Designing an antibody Fv against a polymerase beta nucleotidyltransferase domain

The surface this antibody covers combines helices bearing exposed tryptophans, strands that mix aspartates with hydrophobic side chains, and loops carrying charges of both signs. It belongs to a polymerase beta nucleotidyltransferase domain-containing protein from Chloroflexota. All structures and outcomes here come from model predictions, not from experiments.

Target sequence: MSHHISPEQLARYRETHRKRREARARALAARREQAWAEARKAARLLKEEFGAQRVVLFGSLVREGGRFFDERSDIDLAVWGMGWRDLLRAWSRLNASPFTFAFDVMLIEDARPSLRERIEHEGVNL

Starting design: VH: QVQLVQSGGGVVQPGRSLKLSCLASGYKRKNQIMNWVKQRPGRGLEWIGRIYPSSGSIHYNQDFKDRFTISRDKSKNTLYLQMNSLRPEDTAVYYCARQEGLSLSDWGQGTLVTVSS VL: DIQMTQSPSTLSASVGDRVTITCKASENSSSLRSWYQQKPGKAPKLLIYGTDYLQTGVPSRFSGSGSGTDFTLTISSLQPDDFATYYCGQYYFGEWTFGQGTKVEVK

Binder residues carry H: for the heavy chain or L: for the light, and unprefixed residues belong to the target. Numbering is sequential along each chain. Each mutant is made from, and compared with, the baseline, meaning the best design so far.

1. What follows from changing L:Gly50 to Trp, L:Tyr53 to Glu and L:Phe93 to Leu? L:Gly50 grazes Trp84 and Leu88, L:Tyr53 lies against Trp84 and hydrogen-bonds to Arg85, and L:Phe93 contacts Phe58, Asp76, Met106 and Leu115. Prediction: The mutant is far inferior by the score and cannot be placed reliably on the target. Tryptophan may crowd the helix, but any of the three substitutions could be responsible.

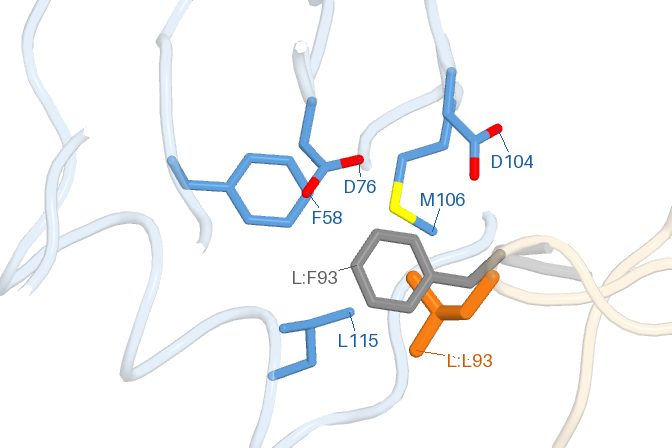
L:Phe93 to Leu is shown with Phe58, Asp76 and Met106, the old side chain gray, the new one orange and target residues blue. Throughout, dashed lines are the polar contacts of just the one model drawn; the text counts only contacts that most of the models share.

2. How does the design fare with H:Gly101 to Asp and L:Asp52 to Phe? The glycine just reaches Trp91, while the aspartate forms a salt bridge with Arg85. Prediction: Predicted affinity is much lower, and no dependable pose emerges. Removing a charge pair while bringing a carboxylate near hydrophobic residues is plausibly costly on both counts.

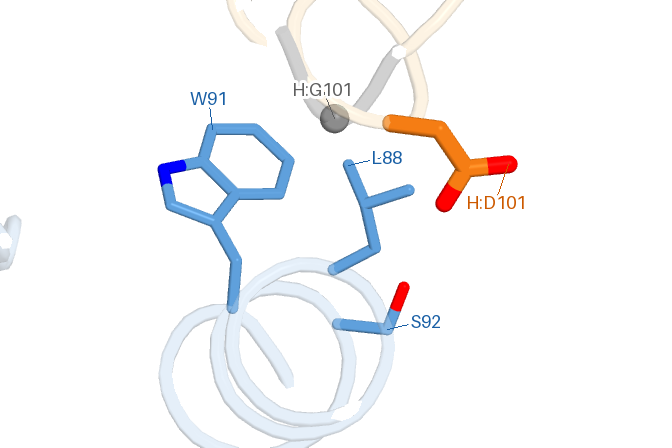
H:Gly101 to Asp appears beside Leu88, Trp91 and Ser92.

3. What is the effect of H:Asn31 to Val, H:Ser54 to Thr and H:Gln99 to Leu? H:Asn31 rests against Asn95, while H:Ser54 and H:Gln99 only brush Thr100 and Trp91, respectively. Prediction: This mutant is predicted to bind better and becomes the baseline. H:Leu99 now packs against Trp91 and H:Thr54 against Thr100, though H:Val31 hardly meets Asn95. Elsewhere, L:Tyr92 gains a hydrogen bond to the Asp110 backbone. Leucine probably suits the indole ring better than a polar amide does, but no substitution is tested alone.

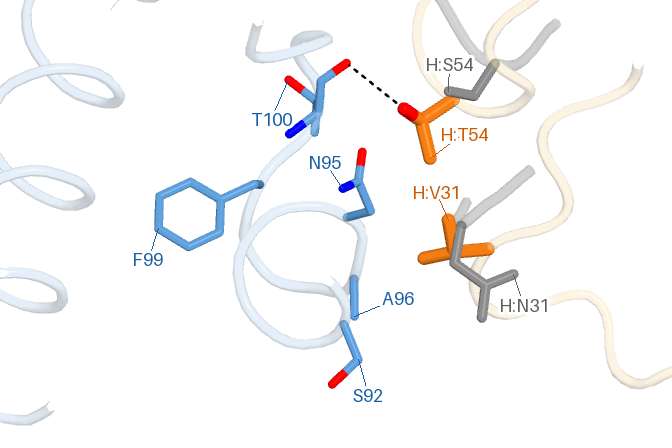
H:Asn31 to Val and H:Ser54 to Thr are drawn with Asn95, Phe99 and Thr100.

4. What happens with H:Ser55 to Leu, H:Leu102 to Ile and L:Asp52 to Glu? H:Ser55 lightly touches Arg31, Glu71 and the loop from Thr100 through Ala102. H:Leu102 leans on Leu88 and Trp91, and L:Asp52 pairs with Arg85. Prediction: The set is predicted to destabilize the complex greatly, leaving its geometry uncertain. Leucine may not fit the serine's enclosed site, and even the conservative substitutions alter shape or reach.

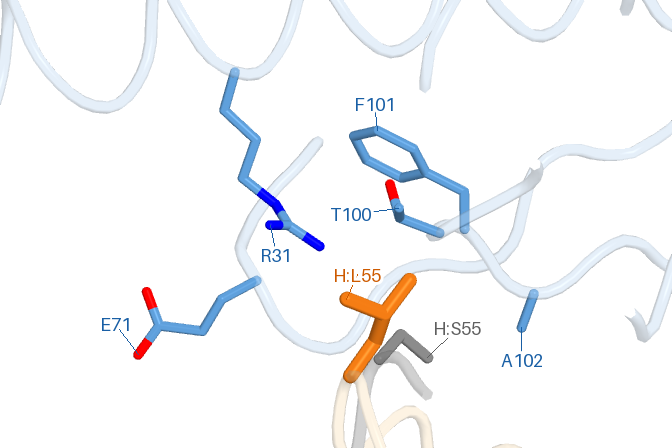
H:Ser55 to Leu is shown among Arg31, Glu71, Thr100, Phe101 and Ala102.

5. Does changing L:Ser31 to Gly and L:Phe93 to Tyr matter? The serine contacts Trp84, and the phenylalanine sits among Phe58, Asp76, Asp104, Val105 and Met106. Prediction: Predicted affinity is about the same, so the baseline stays. L:Tyr93 hydrogen-bonds to Asp76 and L:Ser30 to Asp110, while L:Gly31 only skims Trp84 and L:Glu27 loses its packing with Arg112. These gains and losses may cancel.

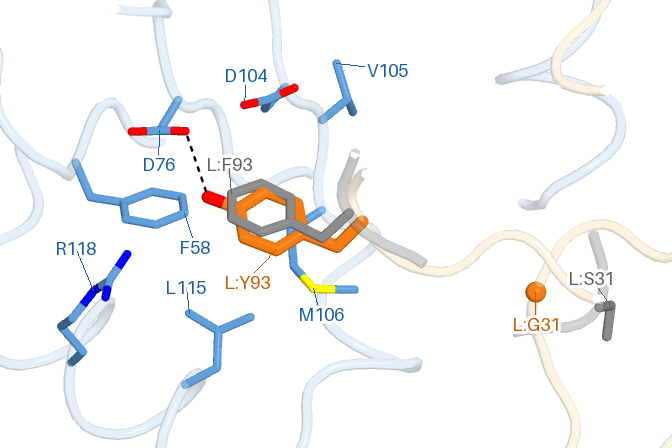
L:Phe93 to Tyr and L:Ser31 to Gly appear with Phe58, Asp76, Asp104 and Met106.

6. What comes of H:Arg50 to Tyr, H:Ser57 to Ile and L:Gly94 to Leu? In this baseline, H:Arg50 forms a salt bridge with Asp104, H:Ser57 hydrogen-bonds to Asp74, and L:Gly94 grazes Asp104. Prediction: The mutant is predicted to bind far worse, with no trustworthy placement. A likely reason is that the target's aspartates lose polar partners and face largely nonpolar bulk instead.

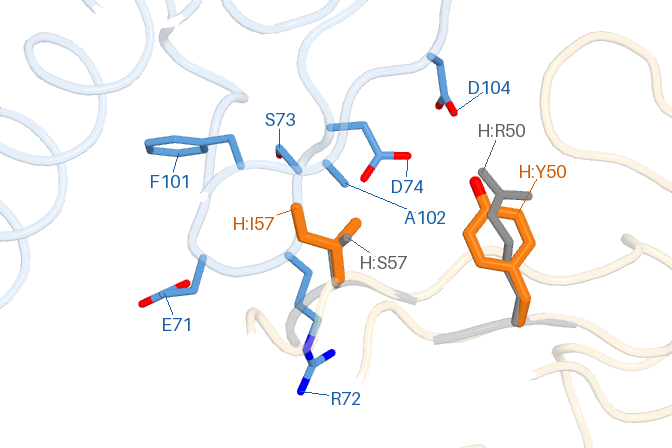
H:Ser57 to Ile and H:Arg50 to Tyr are laid onto the baseline pose near Arg72, Asp74 and Asp104.

7. How do L:Ser29 to Val and L:Tyr91 to Met affect the complex? Both original residues make only glancing contacts, the serine with Asp110 and the tyrosine with Trp91 and Asp104. Prediction: By the score, the mutant is far inferior. L:Val29 brushes Asp110 and Arg112, L:Met91 has no consistent target contact, and L:Glu27 stops packing against Arg112. These modest changes do not explain so large a drop.

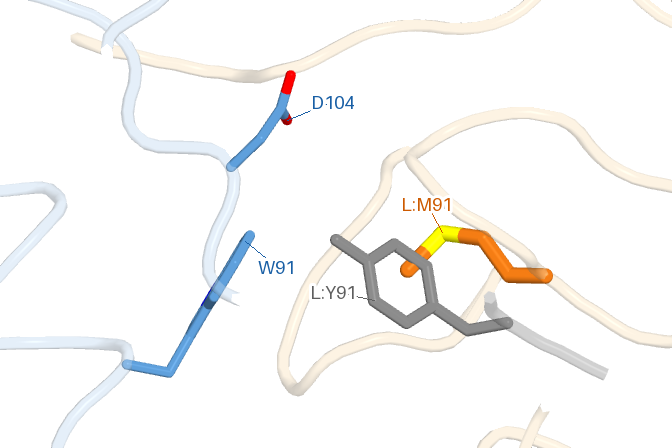
L:Tyr91 to Met is drawn with Trp91 and Asp104.

8. What results from H:Tyr52 to Thr, H:Leu99 to Tyr and L:Tyr92 to Phe? H:Tyr52 contacts Ala102 and H:Leu99 contacts Trp91. L:Tyr92 lies against Met106, Asp110 and Arg112, hydrogen-bonding to the backbone of the latter two. Prediction: The substitutions are predicted to diminish binding sharply. Both heavy-chain positions keep their partners, but L:Phe92 retains only Met106, and light-chain packing elsewhere on Trp84 and Arg112 is reduced. The missing hydroxyl is a plausible cause, since it probably ties the ring to the target's backbone.

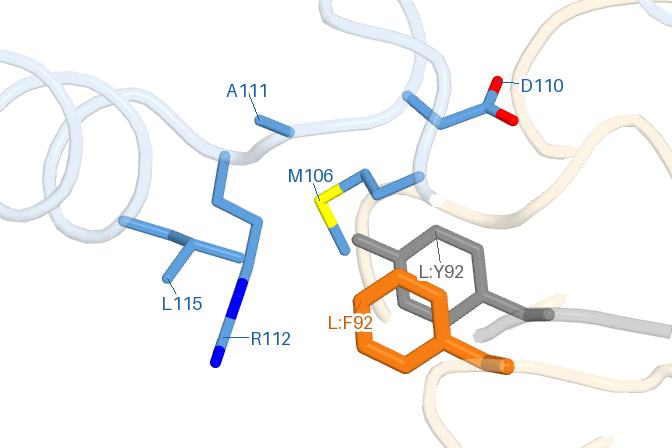
L:Tyr92 to Phe is shown with Met106, Asp110 and Arg112.

9. What do L:Ser30 to Phe and L:Tyr53 to Glu bring? L:Ser30 just reaches Asp110, while L:Tyr53 covers Trp84 and Leu88 and hydrogen-bonds to Arg85. Prediction: Predicted affinity is lower. L:Glu53 forms a salt bridge with Arg85 but gives up the tyrosine's packing. L:Phe30 only skims Trp84 and Asp110, and L:Tyr91 gains a hydrogen bond to Asp104. The new polar contacts apparently do not repay the lost aromatic cover.

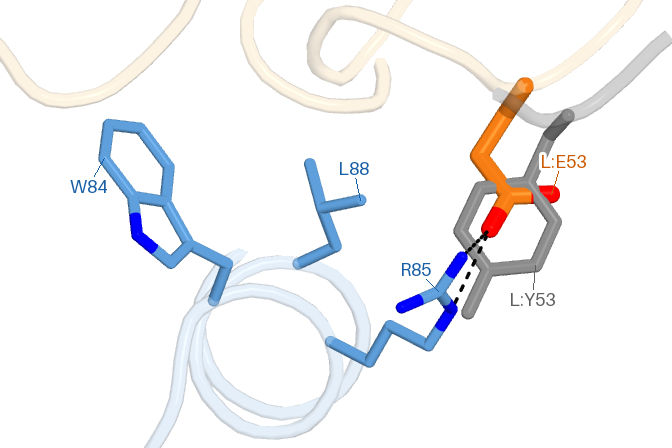
L:Tyr53 to Glu appears beside Trp84, Arg85 and Leu88.

10. How does the complex respond to L:Leu32 to Ala, L:Gly50 to Phe and L:Asp52 to Ser? L:Leu32 rests on Trp84, L:Gly50 brushes Trp84 and Leu88, and L:Asp52 pairs with Arg85. Prediction: Together they are predicted to destabilize it severely, and no reliable arrangement is found. As in mutant 1, a ring replacing L:Gly50 may crowd the helix, and here the charge facing Arg85 is also removed.

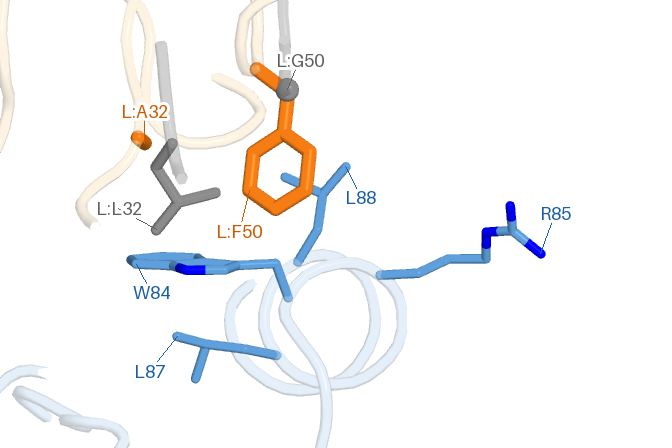
L:Gly50 to Phe and L:Leu32 to Ala are drawn with Trp84, Arg85, Leu87 and Leu88.

11. What follows from H:Tyr52 to Phe, H:Ser57 to Arg and L:Tyr92 to His? H:Tyr52 contacts Ala102, H:Ser57 hydrogen-bonds to Asp74, and L:Tyr92 meets Met106 and bonds to the Asp110 and Arg112 backbone. Prediction: The mutant is predicted to bind much worse, and its position is unresolved. Arginine may be too long for the serine's site despite its complementary charge, and histidine may fall short of the tyrosine's partners.

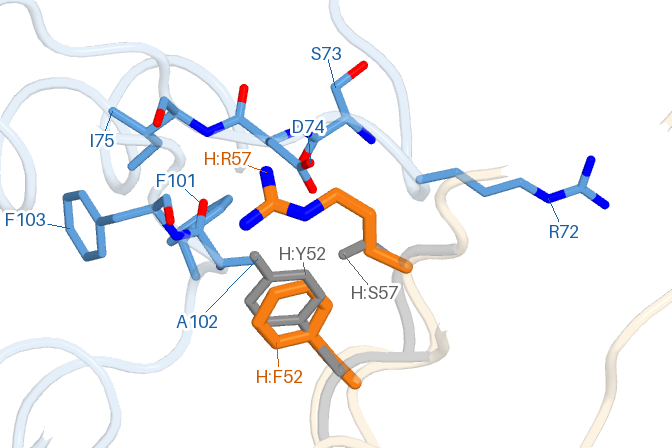
H:Ser57 to Arg and H:Tyr52 to Phe are laid onto the baseline pose near Arg72, Asp74 and Ala102.

12. What happens with H:Gly101 to Ala, L:Tyr91 to Trp and L:Phe93 to Ile? H:Gly101 grazes Leu88, L:Tyr91 grazes Trp91 and Asp104, and L:Phe93 contacts Phe58, Asp76 and Asp104 through Met106. Prediction: The result is far inferior by the score, without a credible pose. Isoleucine, like leucine in mutant 1, may reach too little of the phenylalanine's site, although added bulk at the other positions could matter as much.

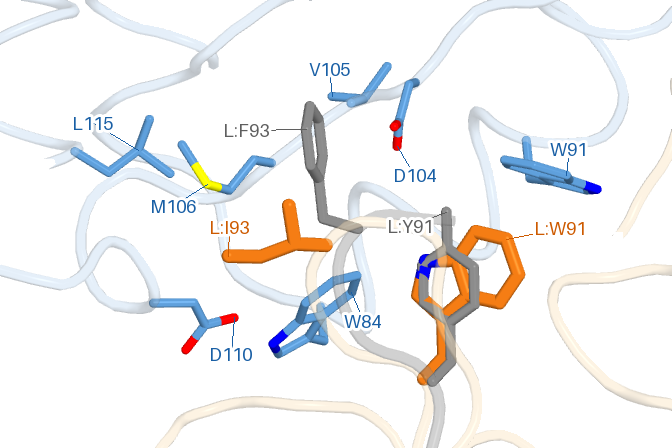
L:Phe93 to Ile and L:Tyr91 to Trp are shown with Trp91, Asp104 and Met106.

13. How does the design fare with H:Val31 to Leu and H:Ser57 to Gln? The valine lightly touches Asn95, and the serine hydrogen-bonds to Asp74. Prediction: Predicted affinity is far lower. H:Leu31 makes no lasting target contact, H:Gln57 skims Arg72 through Asp74 without the hydrogen bond, and L:Phe93 loses its packing with Asp76. Read alongside mutants 6 and 11, this suggests that the Asp74 loop prefers a short polar partner here.

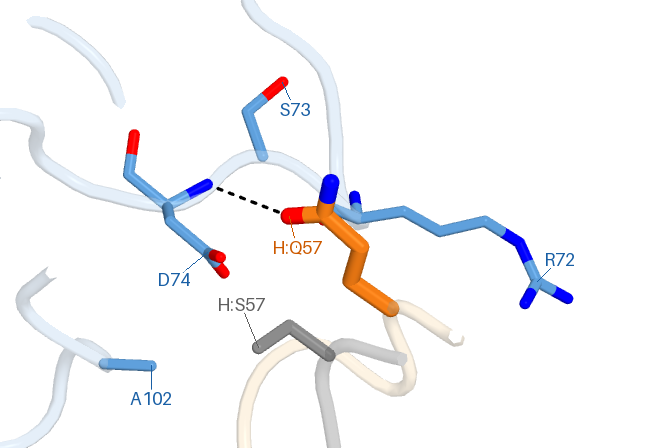
H:Ser57 to Gln appears with Arg72, Ser73, Asp74 and Ala102.

14. What comes of H:Leu102 to Phe and L:Phe93 to Arg? H:Leu102 leans on Leu88 and Trp91, while L:Phe93 meets Phe58, Val105, Met106 and the acidic Asp76 and Asp104. Prediction: The pair is predicted to boost binding, and this mutant becomes the baseline. H:Phe102 keeps the leucine's partners and adds Leu87. L:Arg93 forms salt bridges with both aspartates while lying against Phe58, Met106 and Leu115. H:Arg50 loses its bridge to Asp104, and L:Leu32 its packing with Trp84. Broader helix coverage and better charge matching may both contribute, but their shares cannot be separated.

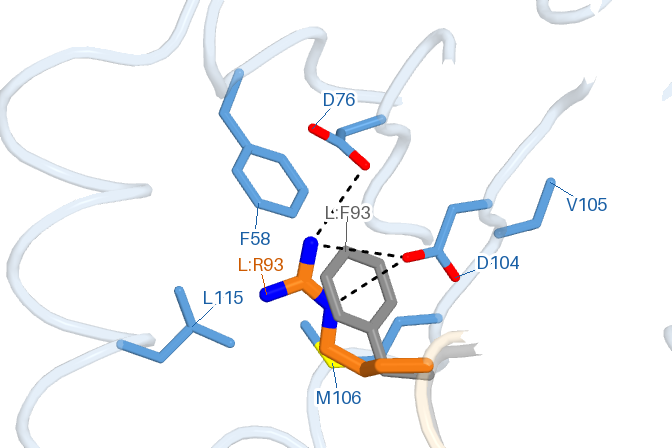
L:Phe93 to Arg is drawn with Phe58, Asp76, Asp104, Met106 and Leu115.

15. What is the effect of L:Ser31 to Ala and L:Gly94 to Lys? The serine rests against Trp84, and the glycine brushes Asp104. Prediction: The mutant is roughly level by the score and is not carried forward. L:Ala31 keeps the Trp84 contact, L:Lys94 forms salt bridges with Asp74 and Asp76, and H:Glu100 replaces H:Ile33 against Trp91. The cost of desolvating and ordering a flexible lysine may offset its new bridges.

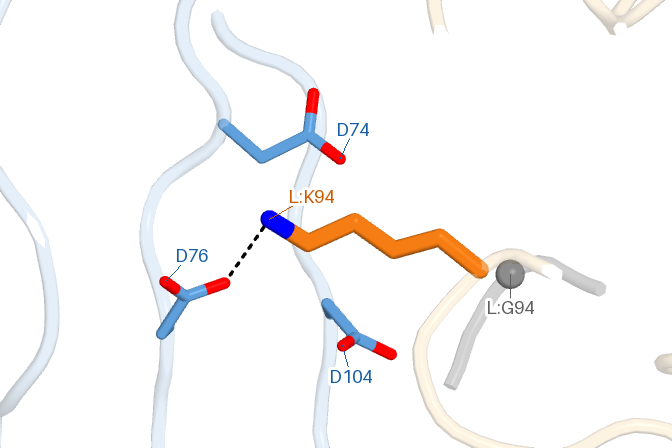
L:Gly94 to Lys is shown with Asp74, Asp76 and Asp104.

16. What results from H:Gly101 to Pro, L:Ser30 to Asn and L:Ser31 to Ala? H:Gly101 grazes Leu88 and Trp91, L:Ser30 just reaches Asp110, and L:Ser31 contacts Trp84. Prediction: These substitutions are predicted to diminish binding greatly, leaving no dependable pose. Because L:Ala31 is tolerated in mutant 15, suspicion falls on the other two, particularly proline, which may forbid a loop shape that glycine allows.

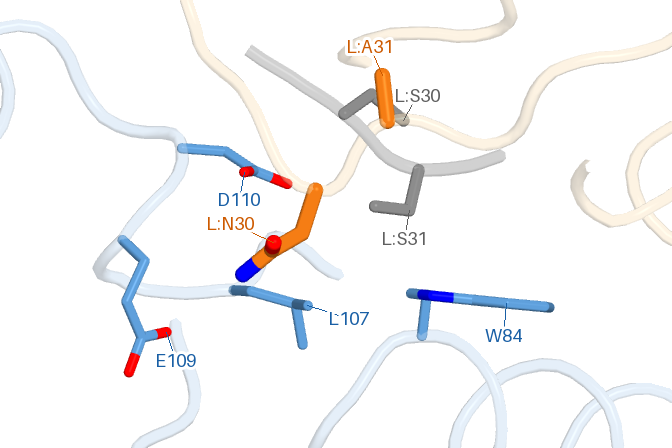
L:Ser30 to Asn and L:Ser31 to Ala appear with Trp84, Glu109 and Asp110.

The best design overall is mutant 14, which carries H:Asn31 to Val, H:Ser54 to Thr, H:Gln99 to Leu, H:Leu102 to Phe and L:Phe93 to Arg. It is predicted to bind far better than the starting design, and its interface is modelled with moderate confidence.

Final design: VH: QVQLVQSGGGVVQPGRSLKLSCLASGYKRKVQIMNWVKQRPGRGLEWIGRIYPTSGSIHYNQDFKDRFTISRDKSKNTLYLQMNSLRPEDTAVYYCARLEGFSLSDWGQGTLVTVSS VL: DIQMTQSPSTLSASVGDRVTITCKASENSSSLRSWYQQKPGKAPKLLIYGTDYLQTGVPSRFSGSGSGTDFTLTISSLQPDDFATYYCGQYYRGEWTFGQGTKVEVK

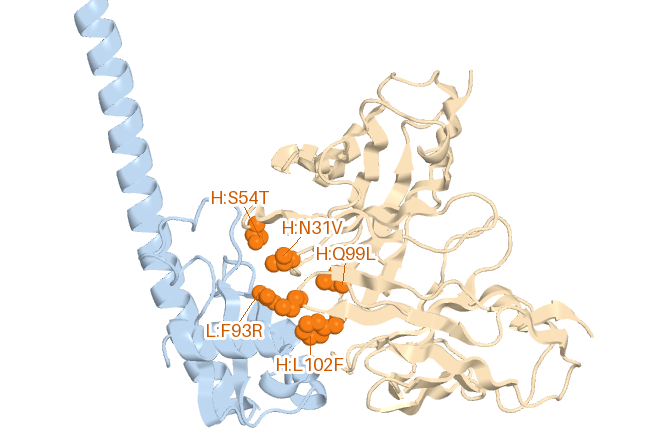
The whole final complex shows the target in pale blue, the binder in pale orange and side chains that differ from the start as orange spheres.

On the helix from Trp84 through Trp91, the predictions favor hydrophobic cover: H:Leu99 against Trp91, H:Phe102 across Leu87, Leu88 and Trp91, and L:Tyr53 over Trp84 and Leu88, with L:Asp52 pairing with Arg85. At the acidic patch they favor well-placed positive and polar groups: L:Arg93 bridging Asp76 and Asp104, and H:Arg50 and the short H:Ser57 engaging Asp74. Nearby, they favor L:Tyr92, whose ring and hydroxyl suit Met106 and the Asp110 backbone.

The predictions argue against replacing H:Gly101 or L:Asp52, putting rings at L:Gly50, enlarging H:Ser55 or H:Ser57, and trading away L:Tyr53, L:Tyr91 or L:Tyr92. An extra salt bridge does not guarantee higher predicted affinity. Since every mutant combines substitutions, each preference for a single position remains an inference.